The target is a CoA-binding protein from Pseudofrankia, possibly a single domain of it.

Target sequence: MTGARMVVAIGVRYGDDETVRSLLVDTETWAVVGLSDNRARTAYQIAHYLREHGKRVIPVHPSKAEFEGEPGYARVTDIPFKVDVVDVFVRSELAGPVVDDAIAAGAGALWLQLGVRDEAAAARAEKAGLRVVMDTCPKIEAHLANW

Starting antibody Fv: VH: EVQLVESGGGLIQPGGSLRLSCVVSGFTIGNQRMSWIRQAPGKGLEWVSVIYGNGKTFYADSVKGRFTISRDSSQNTLYLQMNSLRAEDTAVYYCAREVGSKMAWGQGTLVTVSS VL: DIQMTQSPSPLSASVGDRVTITCQASQDIYRYLNWYQQKPGKAPKLLIHDAKILEAGVPSRFSGSGSGTDFTFTISSLQPEDIATYYCQQDYTIPLTFGGGTKVEIK

A model of the two together, with the target as the first chain:
């Protein structure tokens, strides 16, 4: 087993294969938090990957940079329409407030990207009824959706 | 198990005021997106108001300025303060919790506005 | 506001019939459409969310399809307990809006 995610068993509790597959296959609108216009950032590369696979990607960043025709928002709670997945690229110590925004907006799921971990925030989201994936990457897990 | 129980409905004259309560269990209301939806007798469903987990509120045009949605996190309760009531406000009022595509409803409480 | 136009209303059918209800949104709501069943004196019950996904415990005779502006709800073989009013509802953006309802009756 070569994924750090699989070696860290605590992270796997929030990323079983069926949950990951359902979020990749059965969702449409992803709010990507940490997505600016900096094309060198992983957030930009994964946002583009999600768009290539049919997702509607809404950029969320203090800069409010647009992404491929979608206007940017400073916070998830500013988005005036349904969000299925809040995808978090901010550093782990900054993830808590973003997770709380996802809960407050009534988003369906929380996806903390590879290298982003906040066990307490993940637990709050799960208790609030959100599906939770942590410390993983949609591109690495793409085989679960046959992408 | 998520449960939502509305109360506070009753008969009131036009121009009167009434406060509806929705006590929830199975989750903590303080950070949840919550709505009120109503149904006039023999009619369809109409959204009334929403409060986001961060406290932001929105209202249907038909109730703006007269109704106020609020909550008390310590009592796990959602409120709808209804002022300047009119006959067209007569309806069963439901509270609902919104998480993603899941909308959990209470059983409703009847408000009748009549002289 | 997004207008939801639902048809037919009302609808009469025999036990065992295939029943089809349509719902049209005044603008693109992607797949953010729900179908509810309401029996007299009861709160609405969510049957289908995201156009086609059945809620847990909902019989497989119920199905939904569509995206964008045109949506369809089907009961493959009508049962006596399916007598109810059915509503479509968009949850794409506020204000949340509902179709006018389709009352399904047994002939």
């Amino acid at each position: 087993m070569t994924g750090a995610r699989m070696v860290v068993a605590i992270g796997v509790r929030y990323g079983d294969d069926e949950t990951v597959r359902s979020l990749l296959v059965d969702t449409e609108t992803w709010a990507v938090v940490g997505l600016s216009d900096n094309r060198a950032r992983t957030a930009y590369q994964i946002a583009h990957y999600l768009r290539e696979h049919g997702k509607r990607v809404i950029p969320v960043h203090p800069s409010k940079a647009e992404f491929e025709g979608e206007p940017g928002y400073a916070r998830v709670t500013d988005i005036p329409f349904k969000v299925d997945v809040v995808d978090v690229f901010v550093r782990s110590e900054l993830a808590g407030p973003v997770v709380d925004d996802a809960i407050a907006a009534g988003a369906g799921a929380l996806w903390l990207q590879l290298g982003v971990r906040d066990e307490a925030a993940a637990a709050r989201a799960e208790k609030a009824g959100l599906r939770v994936v942590m410390d993983t990457c949609p591109k690495i897990e793409a085989h679960l959706a046959n992408w | 198990e998520v449960q939502l129980v509305e109360s506070g409905g009753g008969l009131i004259q036009p121009g009167g005021s009434l406060r509806l309560s929705c006590v929830v269990s199975g989750f903590t209301i303080g950070n949840q997106r919550m709505s009120w939806i109503r149904q006039a007798p023999g009619k369809g469903l109409e959204w009334v108001s929403v409060i986001y987990g961060n406290g932001k509120t929105f209202y249907a045009d038909s109730v703006k300025g007269r109704f106020t949605i609020s909550r008390d996190s310590s009592q796990n309760t959602l409120y709808l303060q209804m002022n300047s009531l009119r006959a067209e406000d007569t309806a069963v009022y439901y509270c609902a919790r919104e998480v993603g595509s899941k909308m959990a409803w209470g059983q409703g409480t009847l408000v009748t506005v009549s002289s | 506001d997004i207008q939801m136009t639902q048809s037919p209303s009302p609808l009469s059918a025999s036990v065992g019939d295939r029943v089809t209800i349509t719902c049209q949104a005044s603008q693109d709501i992607y797949r953010y459409l729900n179908w509810y069943q309401q029996k007299p004196g009861k709160a609405p019950k969510l049957l289908i969310h995201d156009a086609k996904i059945l809620e847990a415990g909902v019989p497989s005779r119920f199905s939904g399809s569509g995206s964008g502006t045109d949506f369809t709800f089907t009961i493959s073989s009508l049962q006596p307990e399916d007598i109810a009013t059915y509503y479509c509802q968009q949850d794409y953006t506020i204000p949340l809006t509902f179709g006018g309802g389709t009352k399904v009756e047994i002939k």

The site spans helical residues, including Thr77, Ile103 to Ala105 and Ala128, strand residues Thr29 and Arg56, and loops bearing Asp26, Glu28, Lys82, Asp84, Gly106 and Leu130. Binder residues are labelled heavy or light and numbered sequentially along each chain; all others are the target's. Nothing is measured here, as every structure and binding outcome is computed. Each trial modifies the best design so far, called the reference.

Trial 1 introduces light p.Asp91Val, replacing a CDR-L3 aspartate that forms a salt bridge with Lys82. Following this substitution, the complex is predicted to be more stable, and the variant becomes the reference. Valine only grazes Lys82, which also loses its hydrogen bond to heavy Ser101. Stripping water from the carboxylate may have cost more than the salt bridge repaid.

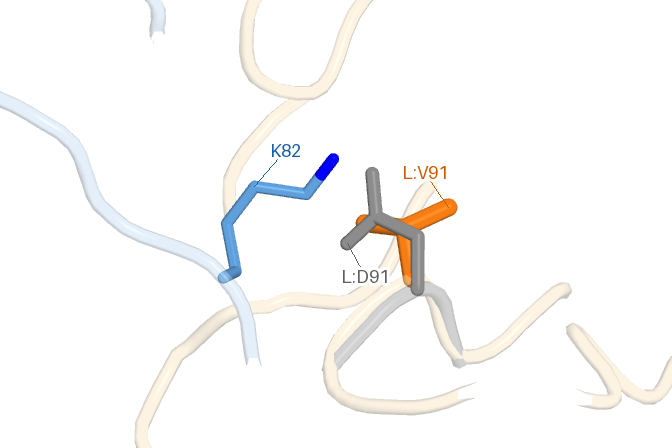
Light p.Asp91Val beside Lys82, with the old side chain gray, the new one orange and target residues blue. Here and below, any dashes link polar atoms that lie close in one sampled model; the discussion ignores those that don't recur across predictions.

Trial 2 combines heavy p.Asn54Asp/p.Gly100Asn with light p.Tyr92Arg. Heavy Asn54 rests on Thr77, and the heavy Gly100 backbone hydrogen-bonds to Lys82 and Gly106. Light Tyr92 lies on Phe81 and hydrogen-bonds to Arg56 and the Lys82 backbone. The variant looks, by prediction, like a far worse binder than the reference. No reliable pose emerges; crowding at heavy 100 or repulsion from Arg56 could contribute.

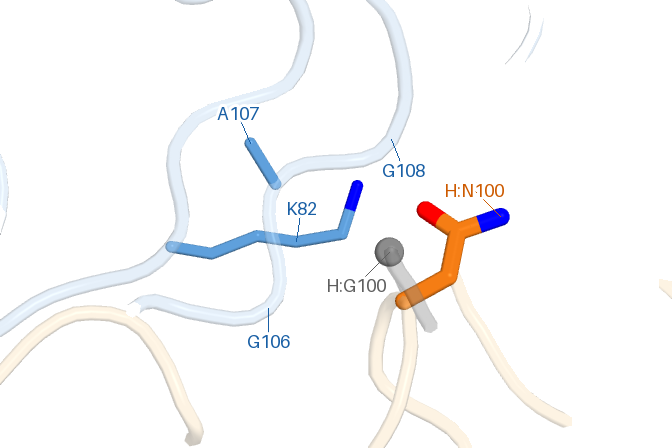
Heavy p.Gly100Asn with Lys82 and Gly106 to Gly108.

Trial 3 introduces heavy p.Tyr52Val/p.Arg97Val/p.Gly100Ser. Besides the glycine, this replaces a ring lying against Ala105 and an arginine bonded to the Ala128 backbone. Carrying these substitutions, the binder is expected to attach much less firmly. Its placement is uncertain, although valine would presumably supply neither tyrosine's reach nor arginine's hydrogen bond.

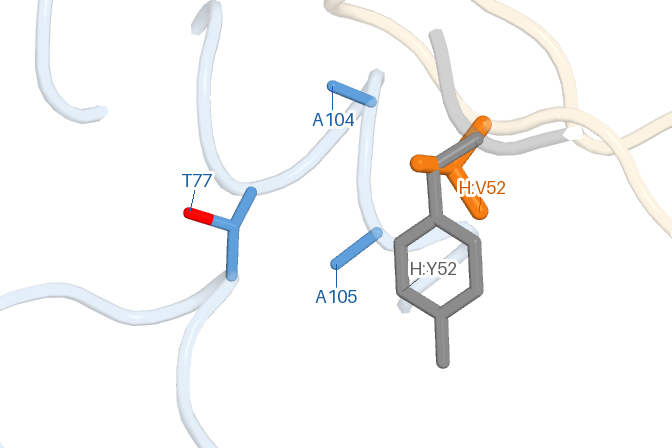
Heavy p.Tyr52Val overlaid on the earlier pose, with Thr77, Ala104 and Ala105.

Trial 4 joins heavy p.Asn31Thr/p.Tyr52His to light p.Tyr32Arg. The heavy residues contact Ile103 and Ala105 respectively, while light Tyr32 hydrogen-bonds to Thr29 and Asp84 and leans on Lys82. The predicted direction of binding is downward. Histidine bonds to the Thr77 backbone and arginine pairs with Asp84, but threonine hardly reaches Ile103, and the Thr29 bonds disappear, as does that between heavy Arg33 and Ala105. The losses apparently outweigh the gains, though no substitution is isolated.

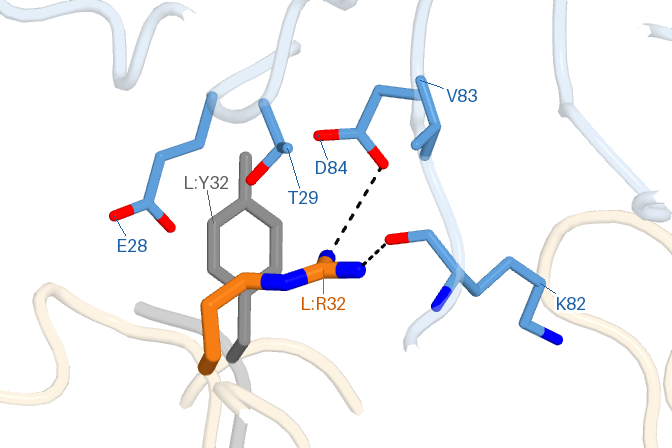
Light p.Tyr32Arg with Glu28, Thr29 and Lys82 to Asp84, the old binder overlaid on the new pose.

Trial 5 makes heavy p.Gly100Leu alone, at the CDR-H3 glycine whose backbone meets Lys82 and Gly106. The computed binding verdict is greatly worsened, with no dependable pose. So close a backbone approach probably leaves no room for a side chain, consistent with the asparagine and serine variants.

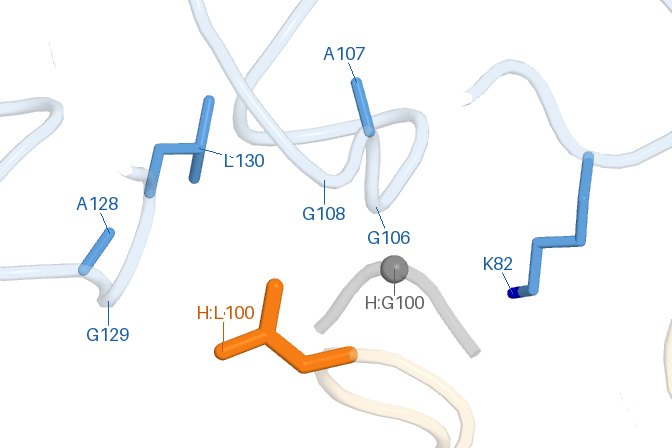
Heavy p.Gly100Leu with Lys82, Gly106 to Gly108 and Ala128 to Leu130.

Trial 6 introduces heavy p.Arg33Leu/p.Asn54Ile/p.Ser101Tyr. Arg33 bonds to the Ala105 backbone and lies against Gly106, Asn54 contacts Thr77, and Ser101 grazes Lys82. Following these substitutions, the modelled complex is far less stable and its arrangement unresolved. Lost hydrogen-bonding groups and added bulk near Lys82 are both plausible causes.

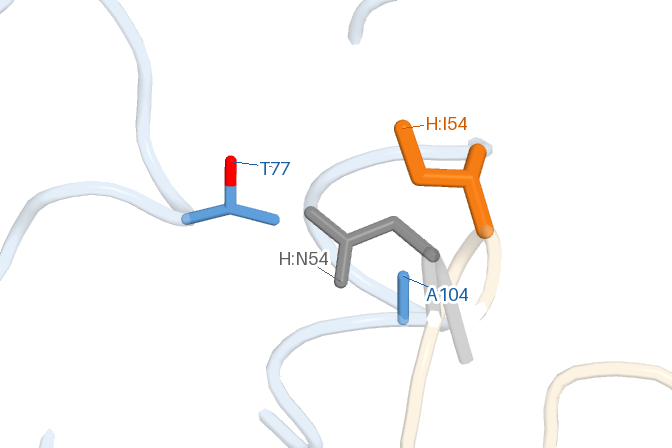
Heavy p.Asn54Ile overlaid on the earlier pose, with Thr77 and Ala104.

Trial 7 combines heavy p.Arg33Ser/p.Arg97Phe with light p.Tyr30Gln. The arginines bond to the backbone at Ala105 and Ala128, and the tyrosine rests on Glu28 and Arg56. In the model, the variant looks like a much poorer binder than the reference and has no settled position. Losing long donors that reach backbone carbonyls may matter, as may losing the ring.

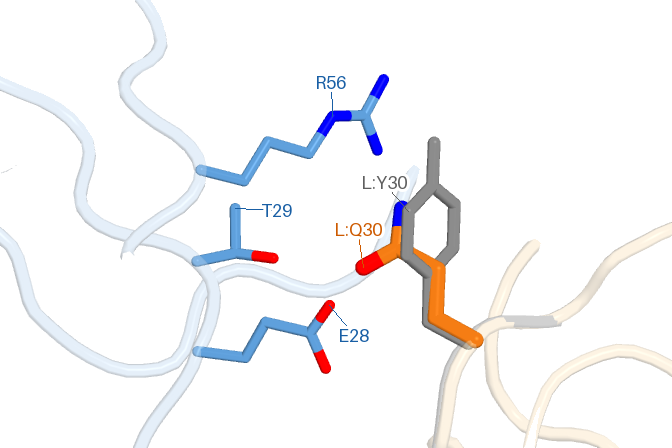
Light p.Tyr30Gln overlaid on the earlier pose, with Glu28, Thr29 and Arg56.

Trial 8 makes heavy p.Gly53Ile in CDR-H2, where glycine forms a main-chain hydrogen bond with Ala104. Carrying isoleucine, the binder is predicted to attach far less firmly. No trustworthy pose results, perhaps because a branched side chain holds the loop away from the helix.

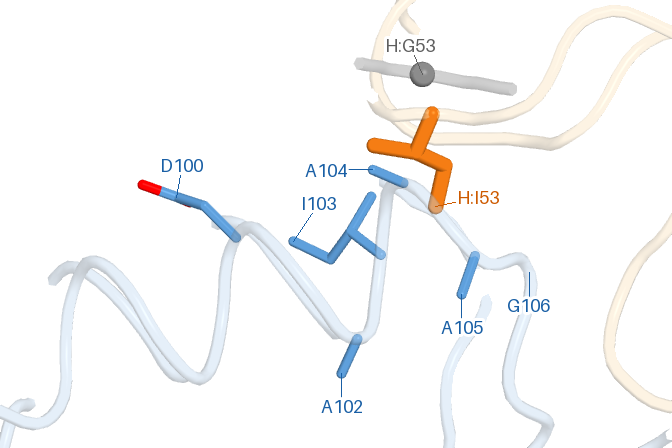
Heavy p.Gly53Ile overlaid on the earlier pose, with Asp100 and Ala102 to Gly106.

Trial 9 joins heavy p.Gly30Ser/p.Asn31Ile to light p.Arg31Lys. Heavy Gly30 has no persistent contact, heavy Asn31 touches Ile103, and light Arg31 rests on Thr27 and bonds to the Asp26 backbone. Predicted binding moves upward, and all three substitutions enter the reference. Serine still makes no lasting contact, and isoleucine offers Ile103 a nonpolar partner. Lysine keeps arginine's contacts, adding Glu28 and a salt bridge with Asp84. Hydrophobic or charge matching could explain the gain, but their shares cannot be separated.

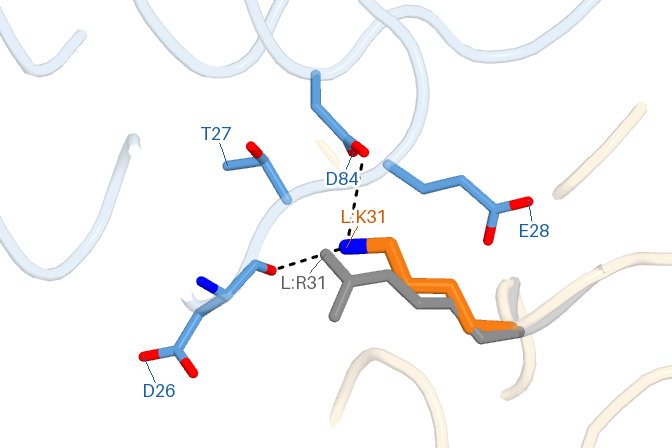
Light p.Arg31Lys with Asp26, Thr27, Glu28 and Asp84.

Trial 10 makes light p.Val91Glu, at the valine that skims Lys82. The modelled binding verdict is worsened. Glutamate forms a salt bridge with Lys82, while light Ile53 loses contact with Asp26. Both acids tried here pair with the lysine yet fare worse than valine, suggesting that the position accommodates negative charge poorly.

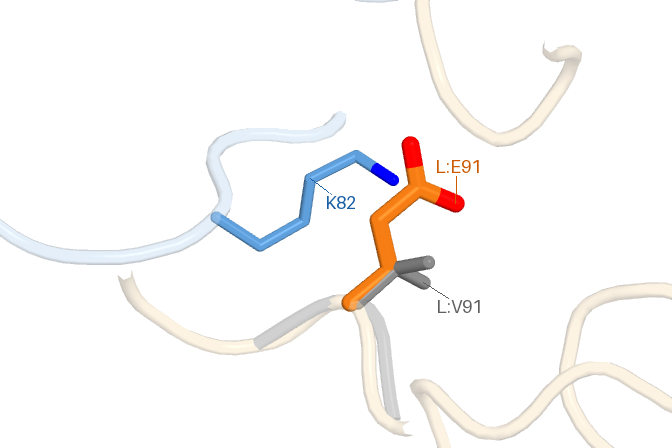
Light p.Val91Glu beside Lys82.

Trial 11 introduces heavy p.Arg33His/p.Gly53Tyr/p.Gly100Asn, replacing residues that bond to the target backbone at Ala105, Ala104 and Gly106 respectively. Following these substitutions, the complex is computed to be much less stable, without a credible pose. Either glycine replacement might suffice, given the earlier single substitutions, so histidine's effect remains unknown.

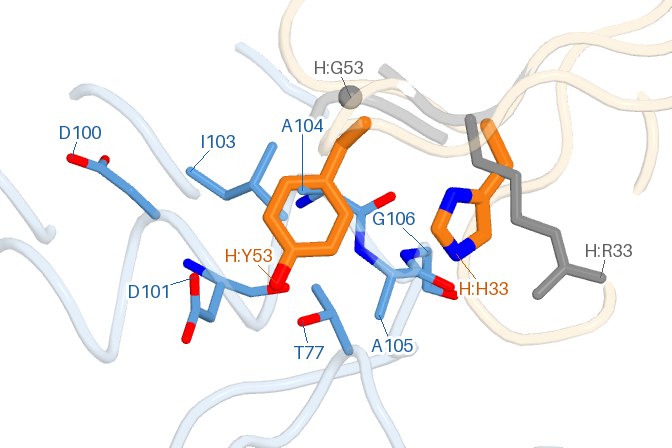
Heavy p.Arg33His/p.Gly53Tyr overlaid on the earlier pose, with Thr77, Asp100, Asp101 and Ile103 to Gly106.

Trial 12 makes heavy p.Gln32Trp in CDR-H1, where glutamine lies against Ala128 and bonds to its backbone. The variant looks like a far weaker binder in the prediction, which cannot place it with confidence. The rigid indole is probably too large to reproduce the slender amide's approach.

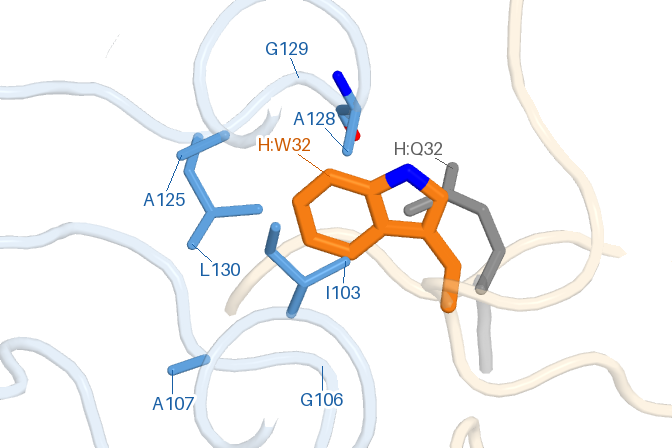
Heavy p.Gln32Trp overlaid on the earlier pose, with nearby residues including Ile103, Ala128 and Leu130.

Trial 13 makes heavy p.Ile31Pro, at the residue resting on Ile103. Carrying proline, the binder is expected to attach about as firmly, and the reference stands. Proline maintains the contact, so a smaller nonpolar surface seems sufficient.

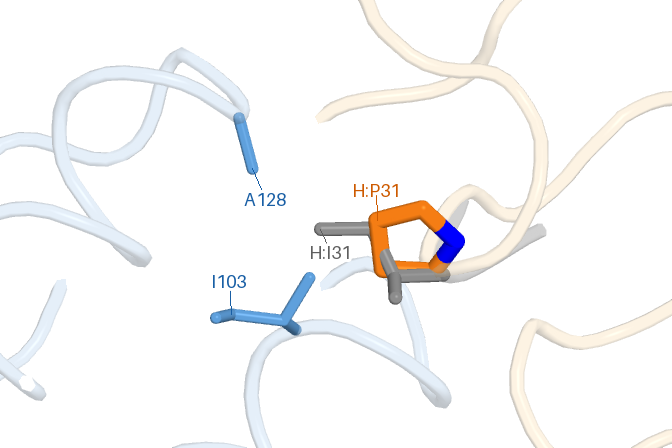
Heavy p.Ile31Pro with Ile103 and Ala128.

Trial 14 makes light p.Tyr32Leu, removing the CDR-L1 ring that contacts Lys82 and hydrogen-bonds to Thr29 and Asp84. Predicted binding moves in neither direction appreciably, and tyrosine is retained. Leucine only brushes Lys82 and Asp84, but heavy Glu98 gains a salt bridge with Lys82, which may compensate for the lost bonds.

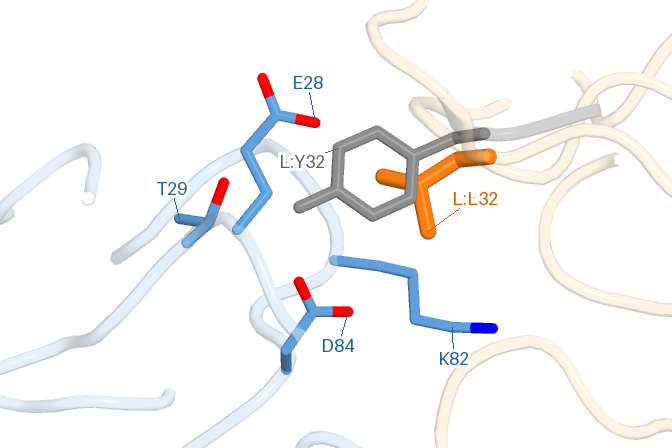
Light p.Tyr32Leu with Glu28, Thr29, Lys82 and Asp84.

Trial 15 makes heavy p.Ser101Lys, at a CDR-H3 serine in marginal contact with Lys82. The predicted binding verdict is sharply worsened, and the pose is indeterminate. Repulsion from Lys82 is plausible, as is crowding, which would also fit the earlier tyrosine variant.

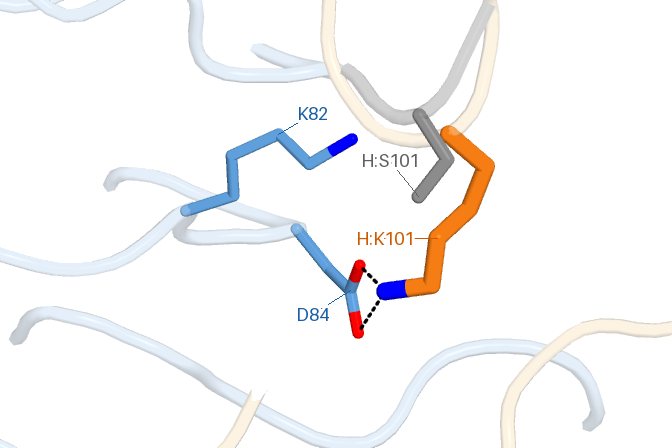
Heavy p.Ser101Lys with Lys82 and Asp84.

Trial 16 makes heavy p.Ile29Val, at a CDR-H1 residue without persistent target contact. Following this substitution, the modelled complex is more stable, and the variant becomes the reference. Valine makes no steady contact either, so the contacts do not explain the gain; an effect on loop shape is possible.

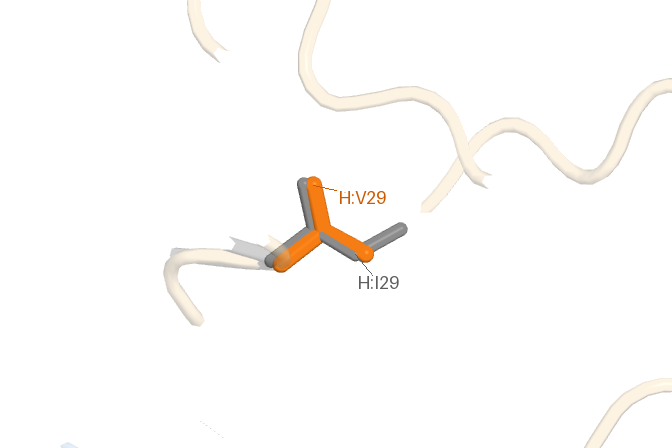
Heavy p.Ile29Val, with no target residue near enough to draw.

Trial 17 makes heavy p.Val99Trp in CDR-H3, where valine sits against Gly129 and Leu130. The variant looks, computationally, like a far worse binder than the reference. Tryptophan touches Gly129 but loses Leu130, and heavy Gln32 loses its bond to Ala128. The large ring probably disturbs a fit suited to a compact side chain.

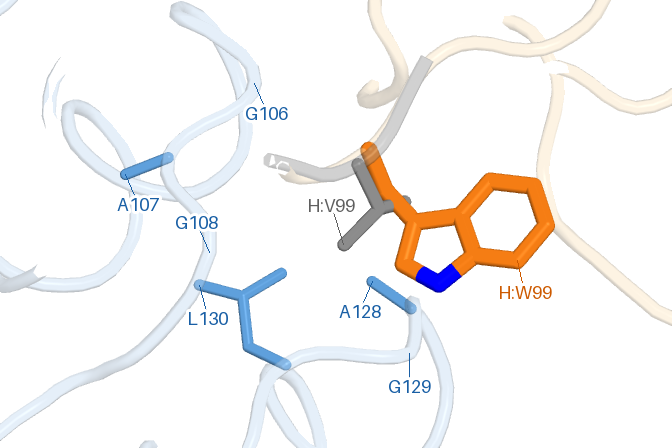
Heavy p.Val99Trp with Gly106 to Gly108 and Ala128 to Leu130.

The best design is that of trial 16, carrying heavy p.Ile29Val/p.Gly30Ser/p.Asn31Ile and light p.Arg31Lys/p.Asp91Val. It is predicted to bind far better than the start, with a confidently modelled interface, although the light Lys31 contacts do not persist in that model.

Final sequences: VH: EVQLVESGGGLIQPGGSLRLSCVVSGFTVSIQRMSWIRQAPGKGLEWVSVIYGNGKTFYADSVKGRFTISRDSSQNTLYLQMNSLRAEDTAVYYCAREVGSKMAWGQGTLVTVSS VL: DIQMTQSPSPLSASVGDRVTITCQASQDIYKYLNWYQQKPGKAPKLLIHDAKILEAGVPSRFSGSGSGTDFTFTISSLQPEDIATYYCQQVYTIPLTFGGGTKVEIK

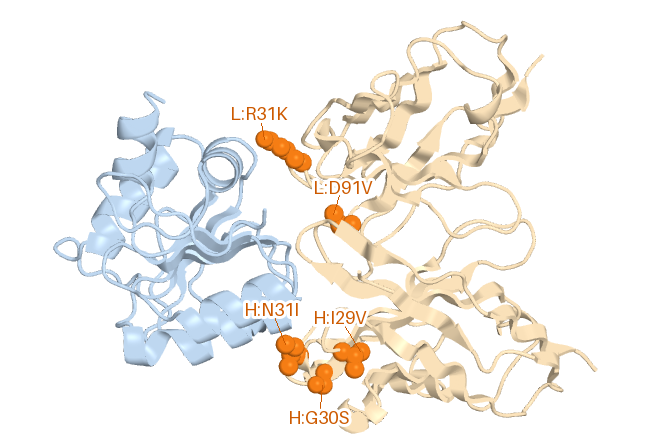
The final complex, with the target pale blue, the binder pale orange and side chains differing from the start as orange spheres.

The predictions favor a binder that closely follows the target's backbone: glycine at heavy 53 and 100 against Ala104 and Gly106, glutamine at heavy 32 against Ala128, and compact valine at heavy 99 against Gly129 and Leu130. Heavy Arg33 and Arg97 provide long hydrogen-bond donors, while heavy Tyr52 and light Tyr30 and Tyr92 provide aromatic packing, though these are replaced only in combinations. Isoleucine or proline suits heavy 31 beside Ile103, light 32 accepts tyrosine or leucine, and valine is preferred at heavy 29. Near Lys82, the predictions favor small, uncharged residues at light 91 and heavy 101. They disfavor acids at the former, lysine at the latter, and added bulk wherever the heavy loops meet the target's backbone.